Our target is a BrnT family toxin, with this sequence: MIVFDPDKDAANIAKHGVSLSRAGDMQMDEALIEVDDRFDYGEPRWIAYGELDERLHVLAFTLRGGSVRAISLRKANDREQRYVEDQRRVGSADRALSRRR

Our starting binder is a nanobody: DVQLVESGGGLVQAGGSLRLSCAASGFTVGNYLMYWGRQAPGKGREWVSGITPGRGSIAYASSVKGRFTISRDNAKNTLYLQMNNLKPEDTALYYCARVDLRLLQLDYWGQGTQVTVSS

The predicted pose of the binder on its target:
Amino acid sequence: MIVFDPDKDAANIAKHGVSLSRAGDMQMDEALIEVDDRFDYGEPRWIAYGELDERLHVLAFTLRGGSVRAISLRKANDREQRYVEDQRRVGSADRALSRRR
Amino acid sequence: DVQLVESGGGLVQAGGSLRLSCAASGFTVGNYLMYWGRQAPGKGREWVSGITPGRGSIAYASSVKGRFTISRDNAKNTLYLQMNNLKPEDTALYYCARVDLRLLQLDYWGQGTQVTVSS
């Protein structure tokens, strides 16, 4: 179902405590899916911000050889949570964010 | 019955423009990660541009960024690729494709439309 490199999965578990196989359980219907263009990867990279176990997670994935491939999966950090909240906001600027801890 | 039908290809001189269309049926294009890919003779498939479901975050391959524009018309259930400043290396069979994000799998491709750019 979901494709990933077993060595990368083992590393992801060791570092983040989450198997890449859990990407299939992410709530994709409401996920924010964006381009990762921070680097020239030589291949497309996308980021999915979605709920997994009622917690925002970050999935990096690519398209390679006609397949979608999971690259990394982890809980979102504070900066990413704020980013997702900002992207979902309508009509309200960062005033709410100045009160967050 | 999922179908993707591309159109708008043709022969164009370098520097010219074409607009490709991808008419979808059997699903709503706005609910899927959709993309344009291309395949030149004797080469593997190369992704070109993609648009995410919902708000539509957009990605381009570096070789086409600034020249190509992907867009989507949900009322017509159609994906577009505006191609400007075309180069001979853009010559390829262009196809649209659908990603099933729940399964994280590519599941449907169109037959493609040929774009040939003469120098």

The site centers on the target's beta strands and their adjoining loops. Numbering each chain sequentially, we find the nanobody's CDR2 loop along the strand carrying the target's Ile33, Glu34 and Val35. CDR3 reaches a hydrophobic patch around the target's Ile2, Met28, Leu59 and Val68, while CDR1 and the framework cover the target's Trp46, Phe61 and Leu63. Every structure and every effect on binding here comes from computation, not experiment. We compare each variant with the best design so far, which I call the parent sequence.

We begin with aspartate in place of Arg55, a CDR2 residue that hydrogen-bonds to the backbone of the target's Gln87. This variant is predicted to bind about as well as the parent sequence. The aspartate finds no lasting partner, so the arginine's bond seems to be worth little. We keep arginine.

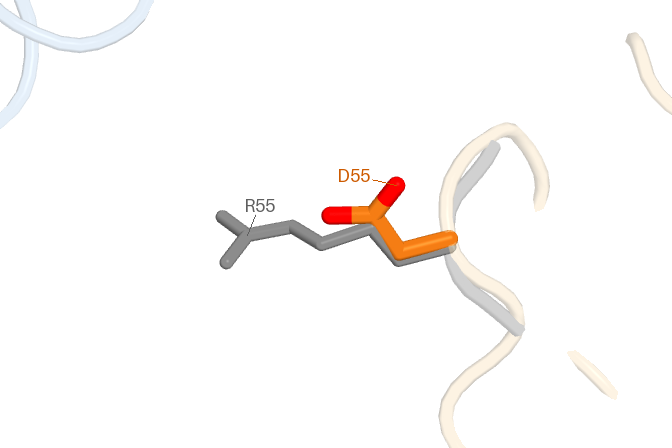
Aspartate in place of Arg55, with the old binder overlaid on the new pose, the old side chain gray and the new one orange; target residues, blue in the close-ups, are too distant to appear here. Dashes in these pictures mark polar contacts in a single prediction; the text counts only contacts that most of the models share.

In CDR3, take tyrosine in place of Leu103, which only grazes the target's Met1. The modelled interaction is essentially unaffected. Tyrosine grazes the same residue, suggesting a position too peripheral for a ring to add anything. Leucine stays.

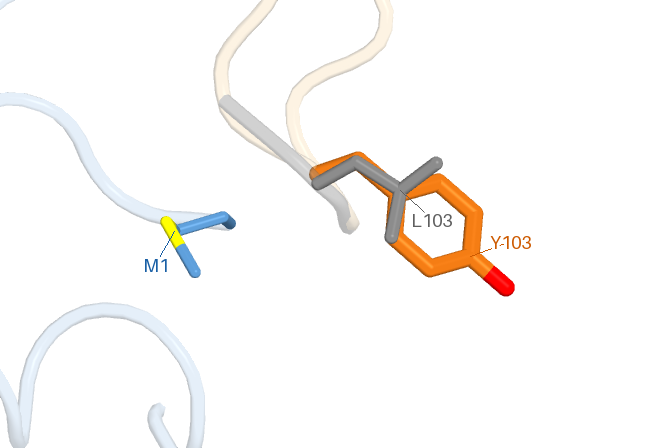
Tyrosine in place of Leu103, beside the target's Met1.

Now consider isoleucine in place of Arg55, again removing the side chain that bonds to the target's Gln87. The computed verdict is that the edit is inconsequential. Isoleucine merely brushes Gln87. With positive, negative and nonpolar side chains faring alike, this position appears permissive in the starting design, which remains our parent sequence.

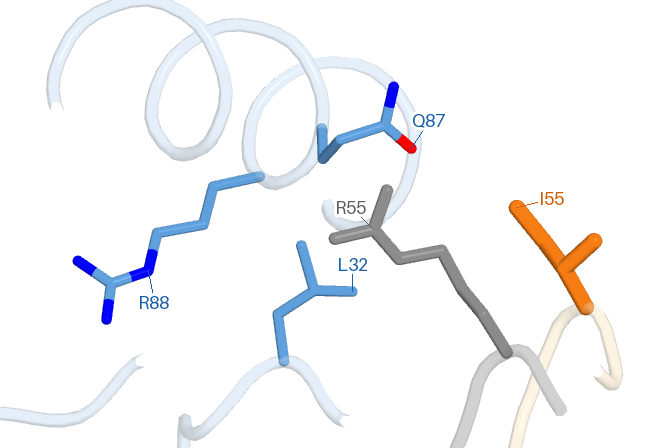
Isoleucine in place of Arg55, with the target's Leu32, Gln87 and Arg88.

Two positions along, we have lysine in place of Ser57, which rests against the target's Glu34. Compared with the parent sequence, its predicted binding is better. The lysine forms a salt bridge with Glu34 and lies against the target's Val35. A long, flexible chain with a positive tip plausibly suits an acid beside a hydrophobic neighbor. We carry Lys57 forward.

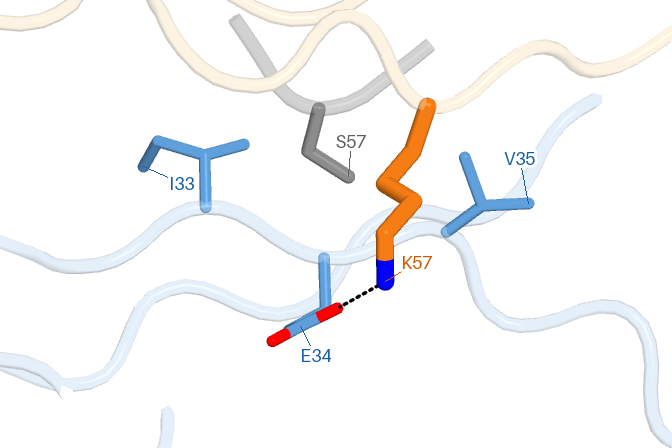
Lysine in place of Ser57, with the target's Ile33, Glu34 and Val35.

What about tryptophan in place of Lys57, with its salt bridge to the target's Glu34 and its contact with Val35? The predicted outcome is a loss. Tryptophan touches both residues, and the binder's Arg55 gains a hydrogen bond to the target's Gln87, but the lysine's salt bridge is gone. Surface contact apparently cannot replace the charge pair, and lysine stays.

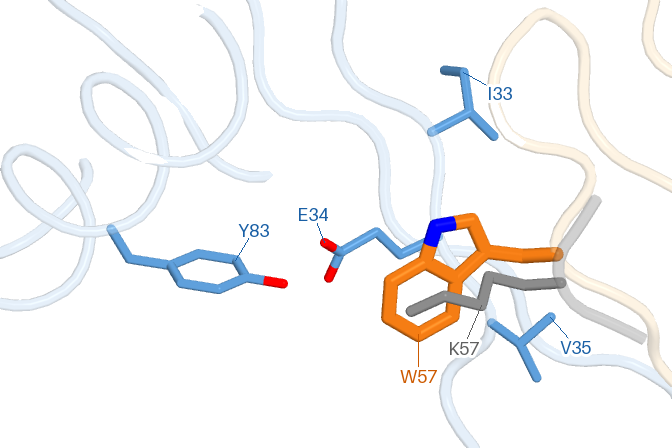
Tryptophan in place of Lys57, with the target's Ile33, Glu34, Val35 and Tyr83.

Back in CDR3 comes asparagine in place of Leu104, which nestles among the target's Ile2, Ala23, Leu59 and Val68. The effect on computed binding is roughly neutral. Asparagine retains Ile2 and Val68, and backbone hydrogen bonds appear between it and Val68, and between the binder's Leu106 and the target's Gly66. These may offset the lost hydrophobic contact. The parent sequence keeps leucine.

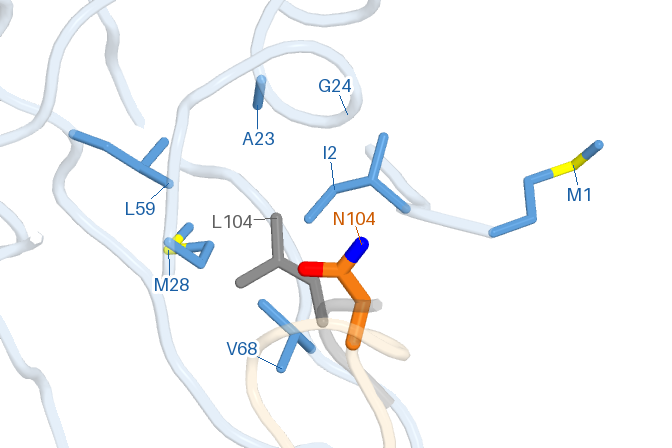
Asparagine in place of Leu104, among target residues including Ile2, Ala23, Leu59 and Val68.

At that same hydrophobic patch, take glutamate in place of Leu104. This variant is expected to be a weaker binder than the parent sequence. Glutamate only skims the target's Met1 and Ile2. A charge is probably harder to bury here than asparagine's neutral amide, and no compensating backbone bonds appear. We set it aside.

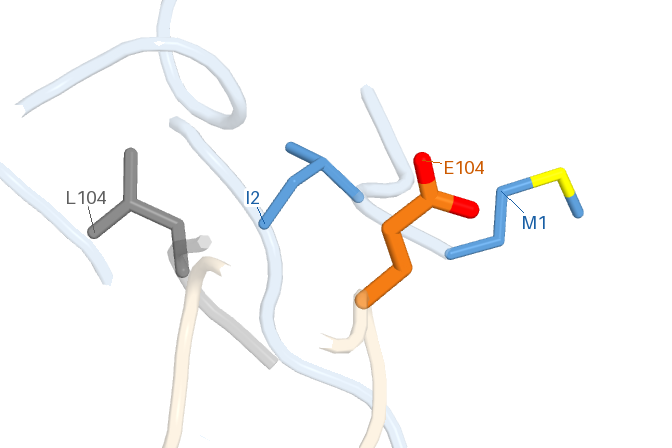
Glutamate in place of Leu104, with the old binder overlaid on the new pose and the target's Met1 and Ile2 drawn.

Next door is isoleucine in place of Gln105, which lightly touches the target's Met1 and Val68. The predicted interaction is about the same. Isoleucine settles against Met1, but contact with the very end of a chain, often a mobile spot, may count for little. Glutamine stays.

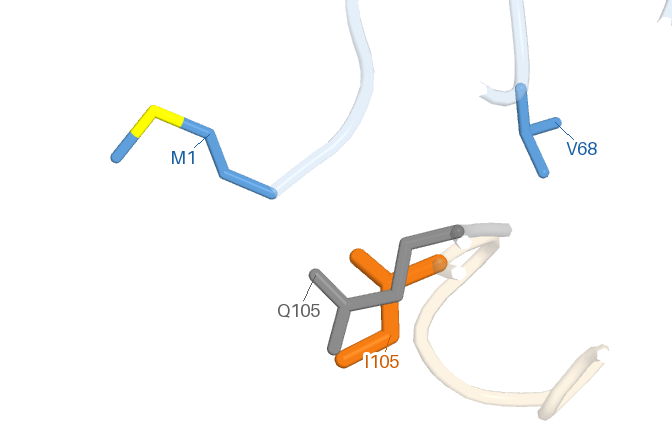
Isoleucine in place of Gln105, with the target's Met1 and Val68.

Now take phenylalanine in place of Leu104, whose partners are still the target's Ile2, Ala23, Leu59 and Val68. The computed verdict is that the edit is beneficial. The ring keeps all those partners and adds the target's Gly24 and Met28, so it likely fills the patch more completely. Phe104 joins Lys57 in the parent sequence.

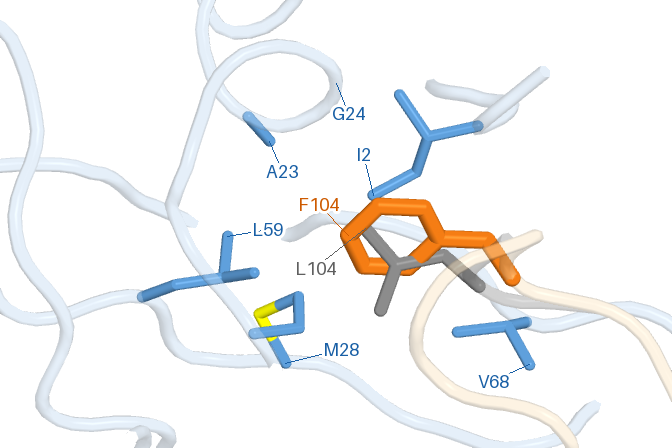
Phenylalanine in place of Leu104, with the target's Ile2, Ala23, Gly24, Met28, Leu59 and Val68.

Also in CDR3, we have alanine in place of Leu101, which lies against the target's Met28, Ile33 and Phe61. Against the parent sequence, its modelled binding is far worse. Alanine reaches only Met28. I infer that leucine's length is needed to span these hydrophobic residues, and we keep it.

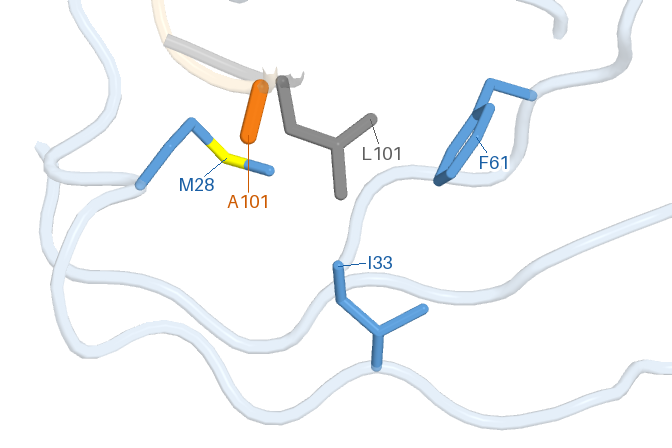
Alanine in place of Leu101, with the target's Met28, Ile33 and Phe61.

We return to CDR2 for phenylalanine in place of Lys57, the partner of the target's Glu34 and Val35. The outcome for predicted binding is a loss. The ring leans on Glu34 without pairing with its charge, and leaves Val35. The binder's Arg55, which also forms a salt bridge with Glu34 in this parent sequence, loses it too. Charge again looks important, so lysine remains.

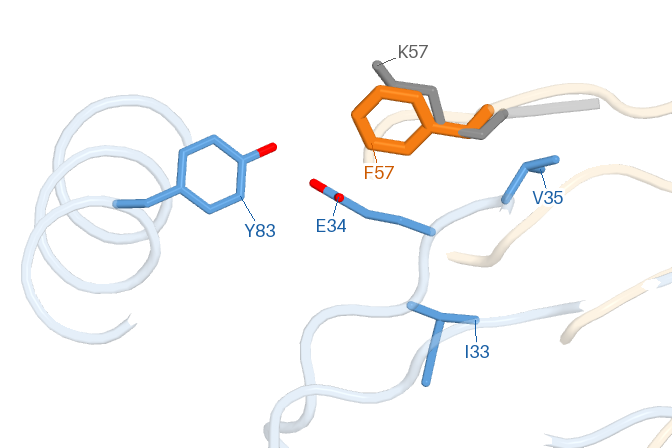
Phenylalanine in place of Lys57, with the target's Ile33, Glu34, Val35 and Tyr83.

Consider isoleucine in place of Phe104, which covers the target's Ile2, Ala23, Gly24, Met28, Leu59 and Val68. The predicted effect is strongly detrimental. Isoleucine holds only Ile2, Met28 and Val68. The binder's Leu101 also loses the target's Phe61, and its Arg102 loses a salt bridge to the target's Asp29, although its Gln105 gains a hydrogen bond to the target's Met1 backbone. Since even asparagine matches leucine here, hydrophobicity alone cannot be the explanation. Isoleucine branches close to the backbone and may unsettle the whole loop. Phenylalanine stays.

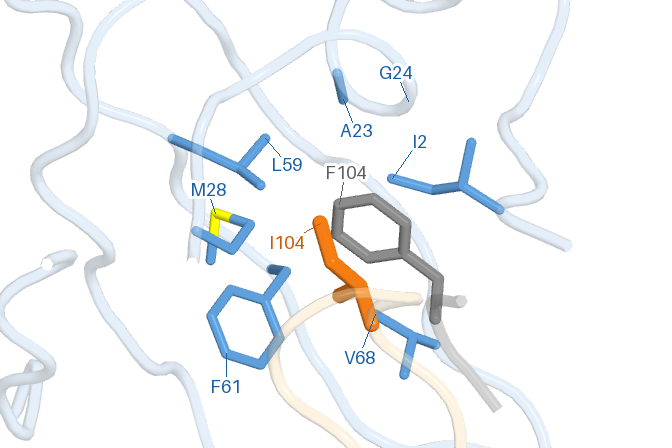
Isoleucine in place of Phe104, among target residues including Ile2, Met28, Leu59, Phe61 and Val68.

In CDR2, take serine in place of Thr52, which touches the target's Ile33 and Trp46. This variant is predicted to be a much stronger binder than the parent sequence. Serine itself keeps only Ile33, so its own contacts don't explain the gain. Elsewhere, the binder's Tyr35 now meets the target's Pro44 and hydrogen-bonds to Trp46, while the binder's Trp47 trades Pro44 for a hydrogen bond to the target's Gly65 backbone. The binder's Pro53 and Phe104 give up the target's Ile33 and Ala23, respectively. Removing one methyl group may let the nanobody settle differently. We carry Ser52 forward.

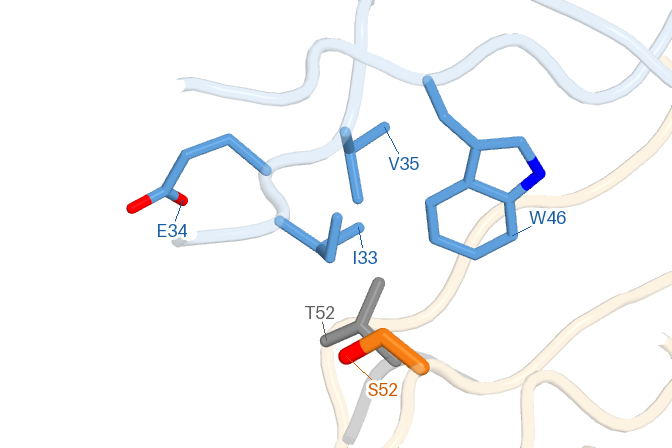
Serine in place of Thr52, with the target's Ile33, Glu34, Val35 and Trp46.

On that background comes isoleucine in place of Lys57, which still forms its salt bridge with the target's Glu34. The modelled interaction suffers badly. Isoleucine touches the target's Glu34, Val35 and Trp46, but offers no charge. Farther away, the binder's Leu33, Tyr35 and Trp47 lose their respective contacts with the target's Phe61, Pro44 and Gly65. The salt bridge may therefore help position the wider interface. We keep lysine.

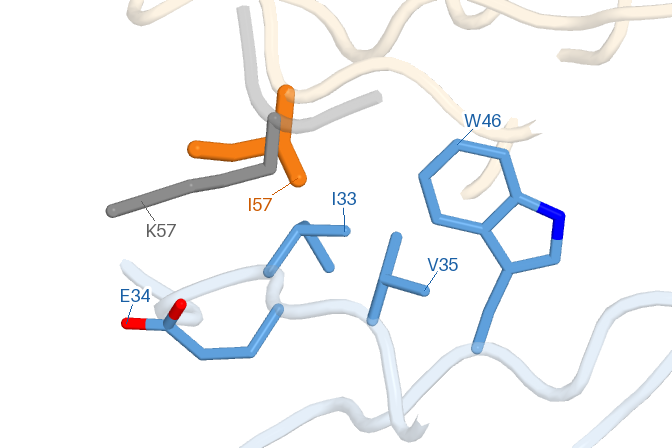
Isoleucine in place of Lys57, with the target's Ile33, Glu34, Val35 and Trp46.

Now we have leucine in place of Ile51, a CDR2 residue that hardly reaches the target's Trp46. The computed verdict is that the edit is detrimental. Leucine is just as marginal a contact. The binder's Ala59 loses the target's Val35, while its Leu103 gains a backbone hydrogen bond with the target's Met1 and its Phe104 regains the target's Ala23. These mixed changes offer no clear explanation. Isoleucine stays.

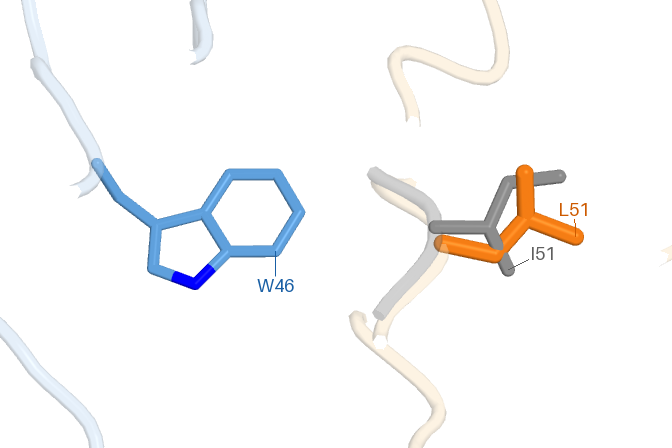
Leucine in place of Ile51, with the target's Trp46.

One position along, take tryptophan in place of Ser52, which sits against the target's Ile33. Compared with the parent sequence, its predicted binding is far worse. The complex cannot be modelled with confidence, so I can't tell you its contacts. Crowding is a plausible cause, and would fit serine's advantage over threonine. We keep serine.

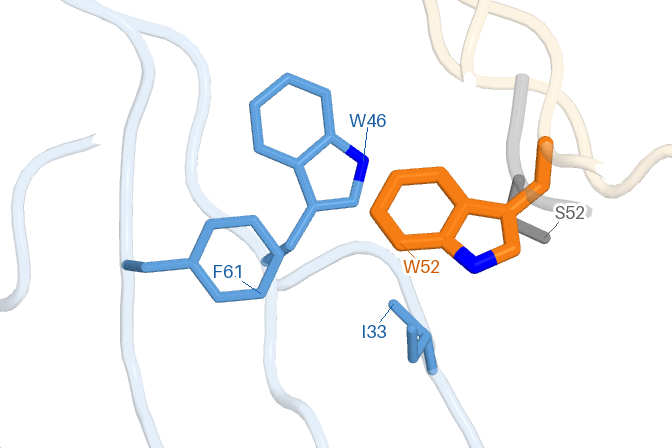
Tryptophan in place of Ser52, with the target's Ile33, Trp46 and Phe61.

The best design overall thus carries serine in place of Thr52, lysine in place of Ser57 and phenylalanine in place of Leu104. Its predicted binding is far better than the starting design's, and its interface is modelled with confidence.

Here is its sequence: DVQLVESGGGLVQAGGSLRLSCAASGFTVGNYLMYWGRQAPGKGREWVSGISPGRGKIAYASSVKGRFTISRDNAKNTLYLQMNNLKPEDTALYYCARVDLRLFQLDYWGQGTQVTVSS

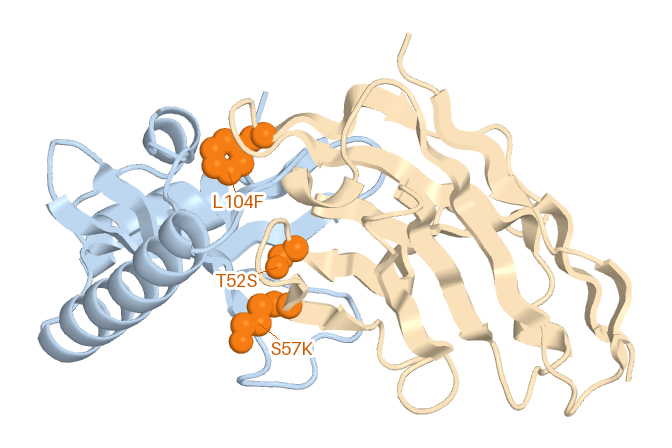
The whole final complex, with the target pale blue, the binder pale orange, and the edited side chains Ser52, Lys57 and Phe104 as orange spheres.

So what does this target want from a binder? In CDR3, the predictions favor hydrophobic side chains with suitable reach and shape: leucine at 101, spanning the target's Met28, Ile33 and Phe61, and phenylalanine at 104, filling the patch around the target's Ile2, Leu59 and Val68. In CDR2, they favor lysine at 57, paired with the target's Glu34, and a small serine at 52. The binder's Leu33, Tyr35, Trp47 and Arg102 supply further modelled contacts, though no variant tests them directly. Binder positions 55, 103 and 105 look tolerant, at least in the backgrounds where they are varied.

The predictions argue against shortening the binder's Leu101 to alanine, putting glutamate or isoleucine at 104, trading the charge at 57 for a hydrophobic side chain, or adding bulk at 52. They also caution against assuming that a conservative edit is harmless, since even leucine in place of Ile51 weakens the computed binding.